Mutating a nanobody against an XRE family regulator

A methionine on one of the target's helices lay at the heart of this site, surrounded by hydrophobic nanobody side chains. The target was an XRE family transcriptional regulator from Bacteroidota, possibly just one domain of it.

Target sequence: MESPSHLRHIGAMVKQAREYRGLSQEKLAENAALRRATIVDIELGKTNFEINTLVRIASALNFYLDVNLTPAD

Starting nanobody: QVQLQESGGGSVQAGGSLKLSCAASGRLDDDILVGWFRQAPGQDREFVATILGHWLSLYADSVKGRFTISRDNAKNTGYLQMNSLKPEDTAVYYCAAIDVLAASFKESFKYWGQGTQVTVSS

Predicted structure:
């Protein structure tokens, strides 16, 4: 089953941010009030998740999350 | 095989602005995660910002609301707009990139520029 590229791209961003803070997946999950398996699946791009989940992860990592819509052309 | 070259560094007074550019020799498409890092003398390299595509960005808390990361894929260039600069923003700023689809298990930013100096005087 091929994961959508957006999920893989977001997962990579989350992993880079978590490793920057020196946190394990378990510690990030604890800080974000999520299960460890959820963090693992997000970082691997294996799961579709709600935007609030990403917001909680960014907050737990003390990062500011900015989402923009720009014209395609 | 992406080579990155930063530009736009310089000296400014506190409260000033600078815009850094990161010219890439290879294609910057939506599979390429672009980031900015900085390193002050005697300090570890510090994450500043990263952007996924044109729509999703993360920032270090220390630059929240003051810096804006962007990119122009047609020009193969990333940007970091820095406003309300403070003396503690003084550092060498590095542009970095990774192909998130090609580097699935190595995941660290793979391509780095040489750095550009930003100096903010009080």
């Amino acid at each position: 089953m091929e994961s959508p590229s957006h999920l893989r791209h977001i997962g990579a961003m989350v992993k880079q941010a978590r490793e920057y803070r020196g946190l394990s997946q378990e510690k990030l999950a604890e800080n974000a009030a999520l299960r460890r398996a959820t963090i693992v699946d997000i970082e691997l791009g294996k799961t579709n998740f709600e935007i609030n989940t990403l917001v909680r992860i960014a907050s737990a990592l003390n990062f500011y999350l900015d989402v923009n819509l720009t014209p395609a052309d | 095989q992406v080579q990155l070259q930063e530009s736009g560094g310089g000296s400014v007074q506190a409260g000033g602005s600078l815009k850094l550019s990161c010219a890439a020799s290879g294609r910057l498409d939506d599979d390429i995660l672009v980031g900015w890092f900085r390193q002050a003398p005697g300090q570890d390299r510090e994450f500043v910002a990263t952007i996924l595509g044109h729509w999703l960005s993360l920032y270090a808390d220390s630059v929240k609301g003051r810096f804006t990361i962007s990119r122009d894929n047609a020009k193969n260039t990333g940007y970091l707009q820095m406003n309300s600069l403070k003396p503690e923003d003084t550092a060498v700023y590095y542009c970095a990139a990774i192909d998130v689809l090609a580097a699935s298990f190595k995941e660290s930013f793979k391509y780095w520029g040489q750095g550009t100096q930003v100096t903010v005087s009080s």

Residues are numbered sequentially along each chain, without an antibody numbering scheme. Nothing was tested at the bench: all structures and binding effects came from computation.

That methionine, M13, shared its helix with the target's H9, Q16 and Y20. Nearby, the nanobody's CDR2 paired backbone to backbone with a target strand at Y64, D66 and N68. Each trial mutated the template, meaning the best design so far.

Trial 1 made L58I in CDR2, where the leucine rested against the target's M13 and L65. The result was a predicted loss. No reliable pose emerged, so the contacts could not say why, though the site may favor leucine's particular shape.

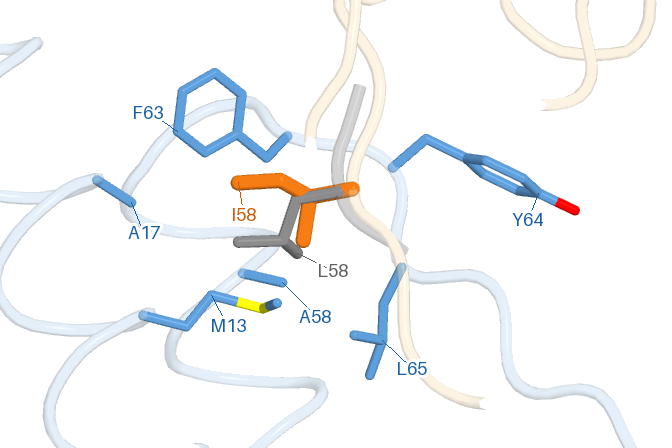
L58I near target M13, F63 and L65, with the old side chain gray, the new one orange and target residues blue. These views use one predicted model apiece and draw its polar contacts as dashes; some don't hold up in repeat predictions, and the text doesn't count them.

Trial 2 tried L52V, shortening a CDR2 leucine that touched the target's H9, I10 and M13. It brought a predicted gain and became the template. Valine kept H9 and M13 but released I10, while nanobody L58 reached target F63 and nanobody L101 eased away from target R8. The smaller side chain may have let CDR2 settle more snugly.

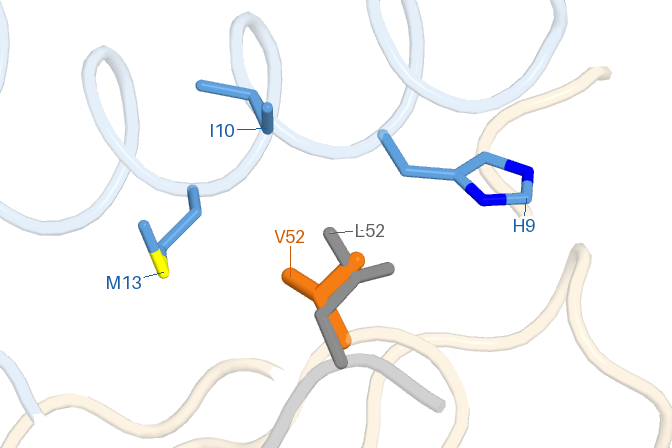
L52V beside target H9, I10 and M13.

Trial 3 introduced S108G in CDR3, where serine grazed the target's Q16 and E19. A predicted gain followed, and the mutation was kept. Glycine made no lasting contact, but nanobody L33 gained target H9 and nanobody I98 gained target Q16. Nanobody V100 left target A12, and nanobody E107 lost a backbone hydrogen bond to target Q16. Glycine's flexibility probably allowed the loop to reseat.

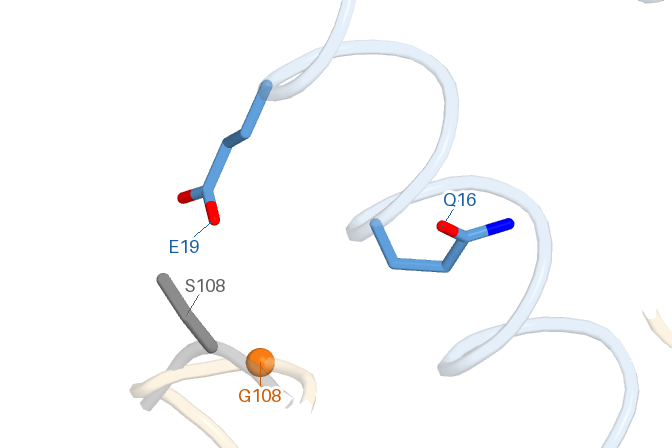
S108G near target Q16 and E19.

Trial 4 made L33M in CDR1, where leucine lay against the target's H9, A12 and M13. This gave a predicted loss. Methionine kept M13 but traded the others for Q16, CDR3 contacts rearranged, and nanobody T50 lost target M13. The longer chain perhaps crowded its neighbors.

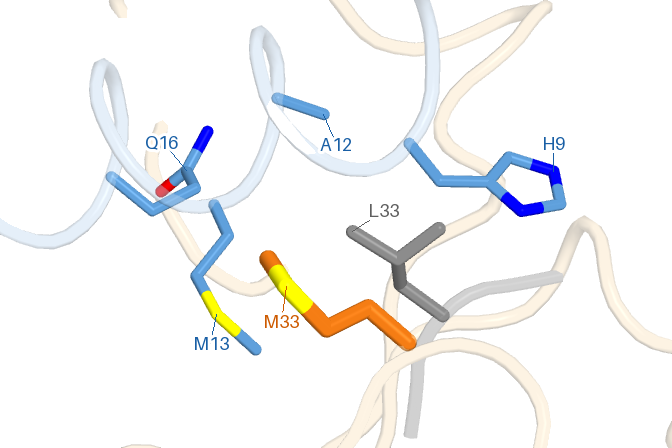
L33M among target H9, A12, M13 and Q16.

Trial 5 combined A103I/K106R in CDR3. The alanine had no regular partner, and the lysine brushed the target's K15 and E19. The predicted loss was large. Neither replacement added a contact, and the L33 and I98 contacts gained in trial 3 disappeared. The loop may have shifted, but neither mutation could be singled out.

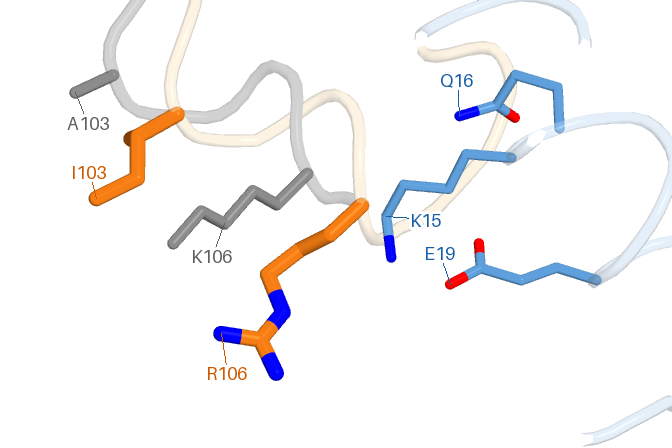
A103I/K106R near target K15, Q16 and E19.

Trial 6 placed S57T/Y59F in CDR2. The serine's backbone bonded to target D66, while the tyrosine's backbone bonded to target Y64 and its side chain met Y64 and D66. A large predicted loss resulted. Both backbone bonds survived, and nanobody D31 gained a salt bridge to target R8, but phenylalanine no longer reached D66. Either the missing hydroxyl or threonine's extra methyl could have been responsible.

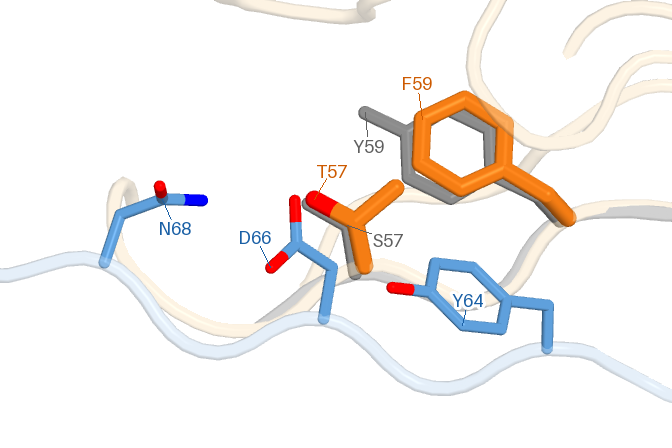
S57T/Y59F alongside target Y64, D66 and N68.

Trial 7 paired L101D/K106R in CDR3, where leucine skimmed target R8 and lysine skimmed target K15 and E19. Predicted binding was essentially unchanged, and the template stayed. Aspartate formed a salt bridge with R8, while arginine only brushed K15. Water competes for surface charges, which may explain the lack of benefit. Since K106R was tolerated here, A103I became the likelier, though unproven, culprit in trial 5.

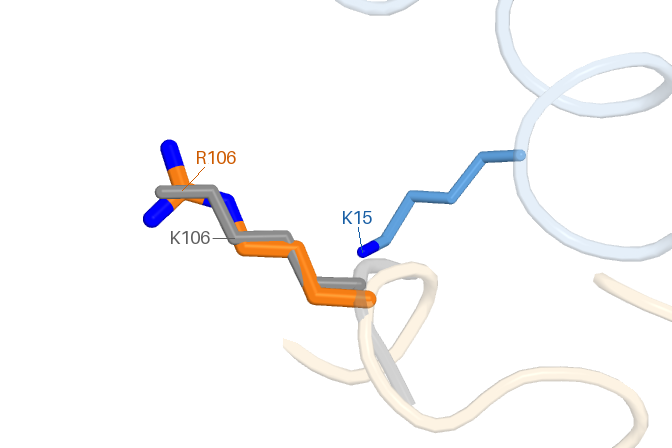
K106R near target K15.

Trial 8 tested S57K/V100A. The CDR2 serine bonded through its backbone to target D66, and the CDR3 valine leaned on target R8 and H9. Together they caused a large predicted loss. Lysine kept the backbone bond and added a hydrogen bond to target N68, but alanine held only H9, and the L33 and I98 contacts from trial 3 vanished again. Lost packing along the helix may have outweighed the new bond.

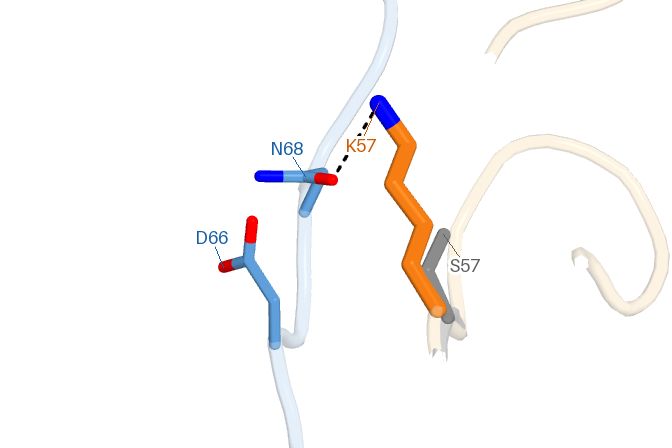
S57K beside target D66 and N68.

Trial 9 made D31T/L101Y. The CDR1 aspartate hydrogen-bonded to target H9, and the CDR3 leucine just reached target R8. This pair produced a large predicted loss. Tyrosine spread over the target's E2, S5 and R8 and bonded to the backbone of S3 and S5, but threonine only grazed H9. Nanobody L33 lost target M13, and framework F37 lost its contact and F47 its hydrogen bond with target Y20. The nanobody seemingly tilted, trading central contacts for peripheral ones.

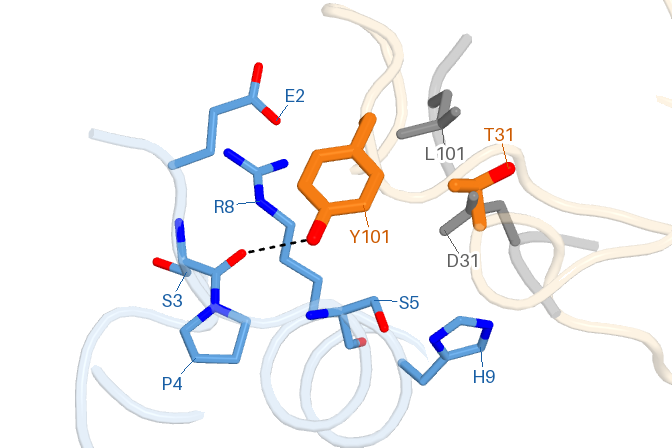
D31T/L101Y with target E2, S3, S5, R8 and H9.

Trial 10 tried L58F, where the CDR2 leucine now nestled among the target's M13, F63 and L65. The outcome was a large predicted loss. The pose was too uncertain to interpret, although a rigid ring might overfill this space.

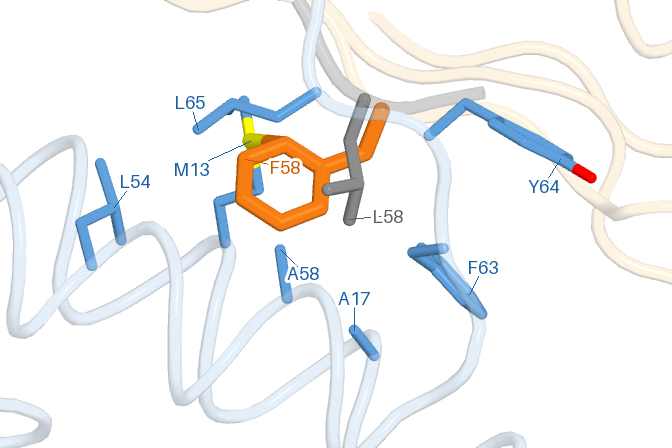
L58F among target M13, L54, F63 and L65.

Trial 11 introduced F105E/E107G in CDR3. The phenylalanine touched target A12, and the glutamate had no consistent partner. The pair earned a predicted gain and became the template. E105 lightly touched target K15, and the backbone of G107 hydrogen-bonded to target E19. Glycine may have let the backbone approach while removing a negative charge near E19, but this trial could not divide the credit.

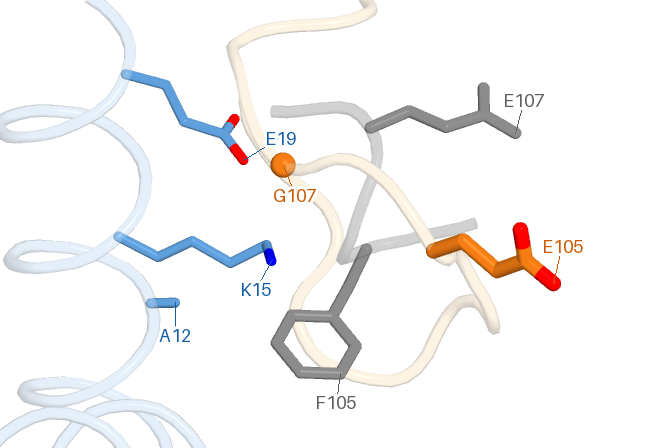
F105E/E107G near target A12, K15 and E19.

Trial 12 made E105R/F109I in CDR3, where glutamate lay near target K15 and phenylalanine pressed against target Q16. It ended in a large predicted loss. Neither new side chain held on to the target. Arginine could have been repelled by K15, and isoleucine lacked the flat ring that had covered Q16.

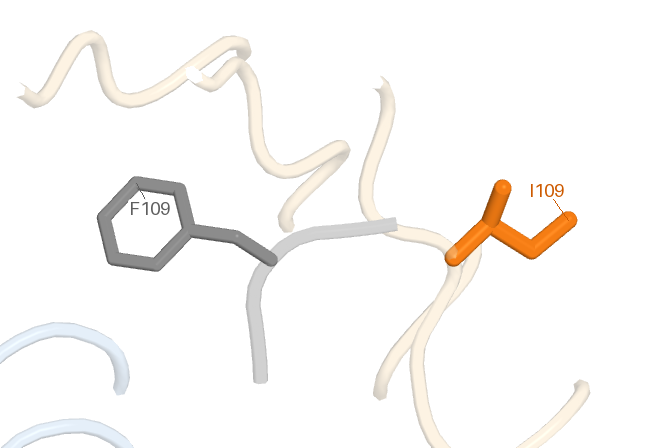
F109I, with the old nanobody laid onto the new pose and no target residue close enough to draw.

Trial 13 repeated L58F on the current template, whose leucine still touched the target's M13, F63 and L65. Again the predicted loss was large. This time the pose was readable: phenylalanine kept those partners and added target L54, but nanobody L56 lost target M13. The ring apparently made room at its neighbor's expense.

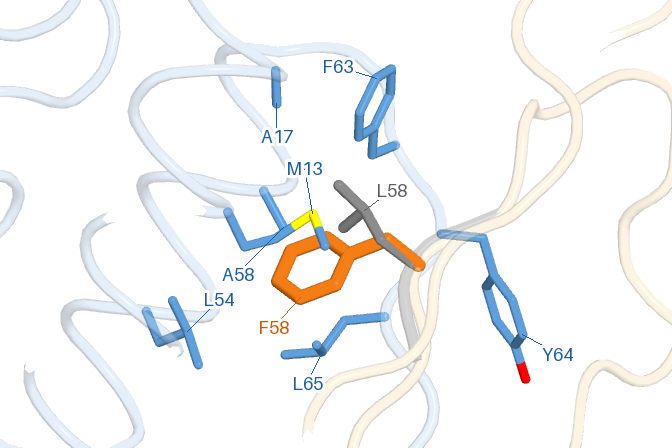
L58F with target M13, L54, F63 and L65.

Trial 14 put D30L/D31W into CDR1, where both aspartates hydrogen-bonded to target H9, D30 through a backbone bond. A large predicted loss came with the swap. Both positions disengaged, and although nanobody I32 moved against H9, nanobody V100 lost target R8. Hydrophobic bulk seemed a poor substitute for polar bonds to the histidine.

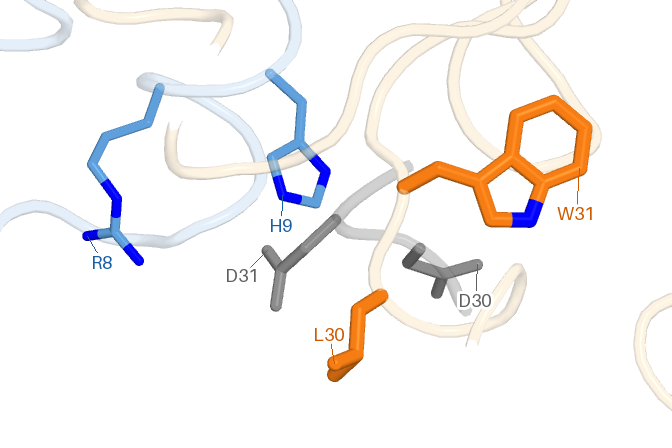
D30L/D31W near target R8 and H9.

Trial 15 tested L56M in CDR2, where leucine contacted the target's I10, M13, L54 and L65. Predicted binding held about level, so the leucine stayed. Methionine retained every partner and added target V67. This hydrophobic patch appeared to accept a flexible chain without rewarding its reach.

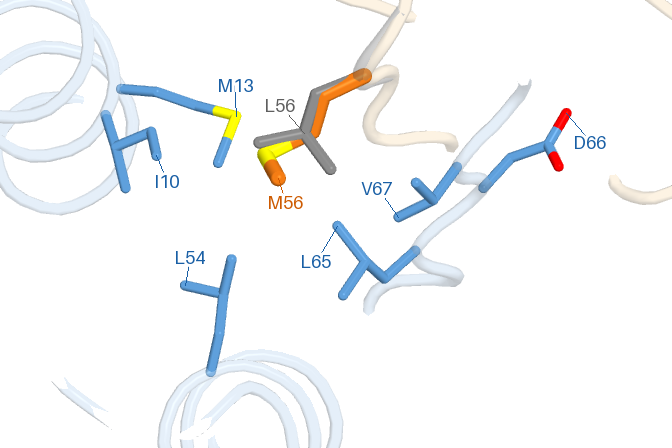
L56M among target I10, M13, L54, L65 and V67.

Trial 16 combined D30E/G108Y. The CDR1 aspartate had its backbone bond with target H9, and the CDR3 glycine sat lightly against target Q16 and E19. These mutations yielded a predicted loss. Glutamate preserved the bond, tyrosine leaned on E19, and nanobody E105 gained a backbone bond to target K15, but nanobody I98 lost Q16. Restoring a side chain at 108 may have undone the fit from trial 3, though D30E could also have contributed.

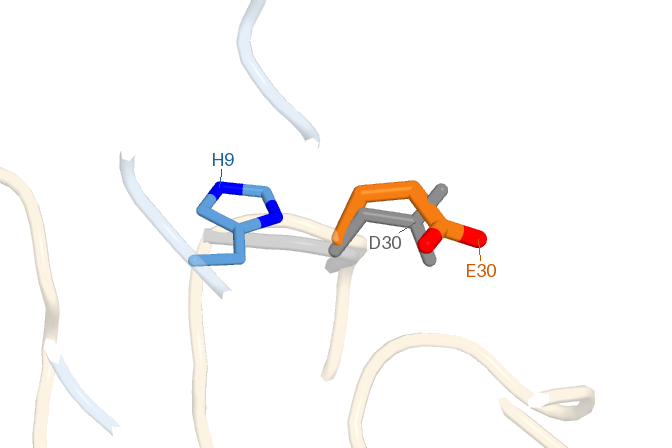
D30E beside target H9.

Trial 17 made the reversion G107E, replacing the CDR3 glycine whose backbone bonded to target E19. It registered a predicted loss. The bond disappeared, and glutamate merely grazed E19. This single change suggested that glycine accounted for at least part of the predicted gain in trial 11.

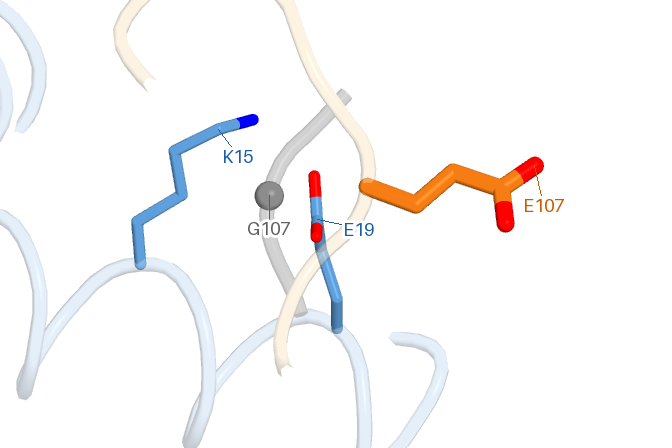
G107E near target K15 and E19.

The best design came from trial 11 and carried L52V/F105E/E107G/S108G. It showed a large predicted gain over the start, with a confidently modelled interface.

Final nanobody: QVQLQESGGGSVQAGGSLKLSCAASGRLDDDILVGWFRQAPGQDREFVATIVGHWLSLYADSVKGRFTISRDNAKNTGYLQMNSLKPEDTAVYYCAAIDVLAASEKGGFKYWGQGTQVTVSS

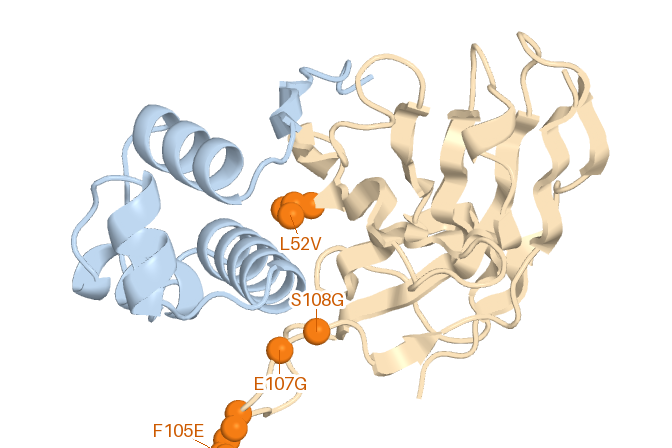
The final complex, with the target pale blue, the nanobody pale orange and side chains that differ from the start as orange spheres.

The predictions favored well-fitted aliphatic side chains around target M13: leucine at nanobody position 33, valine at 52, leucine or methionine at 56, and leucine rather than isoleucine or phenylalanine at 58. They supported keeping the nanobody's D30 and D31 at target H9, and V100 at target R8 and H9, although those residues were only changed in pairs. The best design also retained CDR2's backbone pairing through W55, S57 and Y59, and framework F37 and F47 against target Y20.

In CDR3, the predictions favored glycines at 107 and 108, with I98 and F109 against target Q16 and the backbone of 107 bonded to target E19. They argued against extra bulk near M13, hydrophobic replacements for the CDR1 aspartates, and new peripheral contacts bought at the cost of packing along the central helix.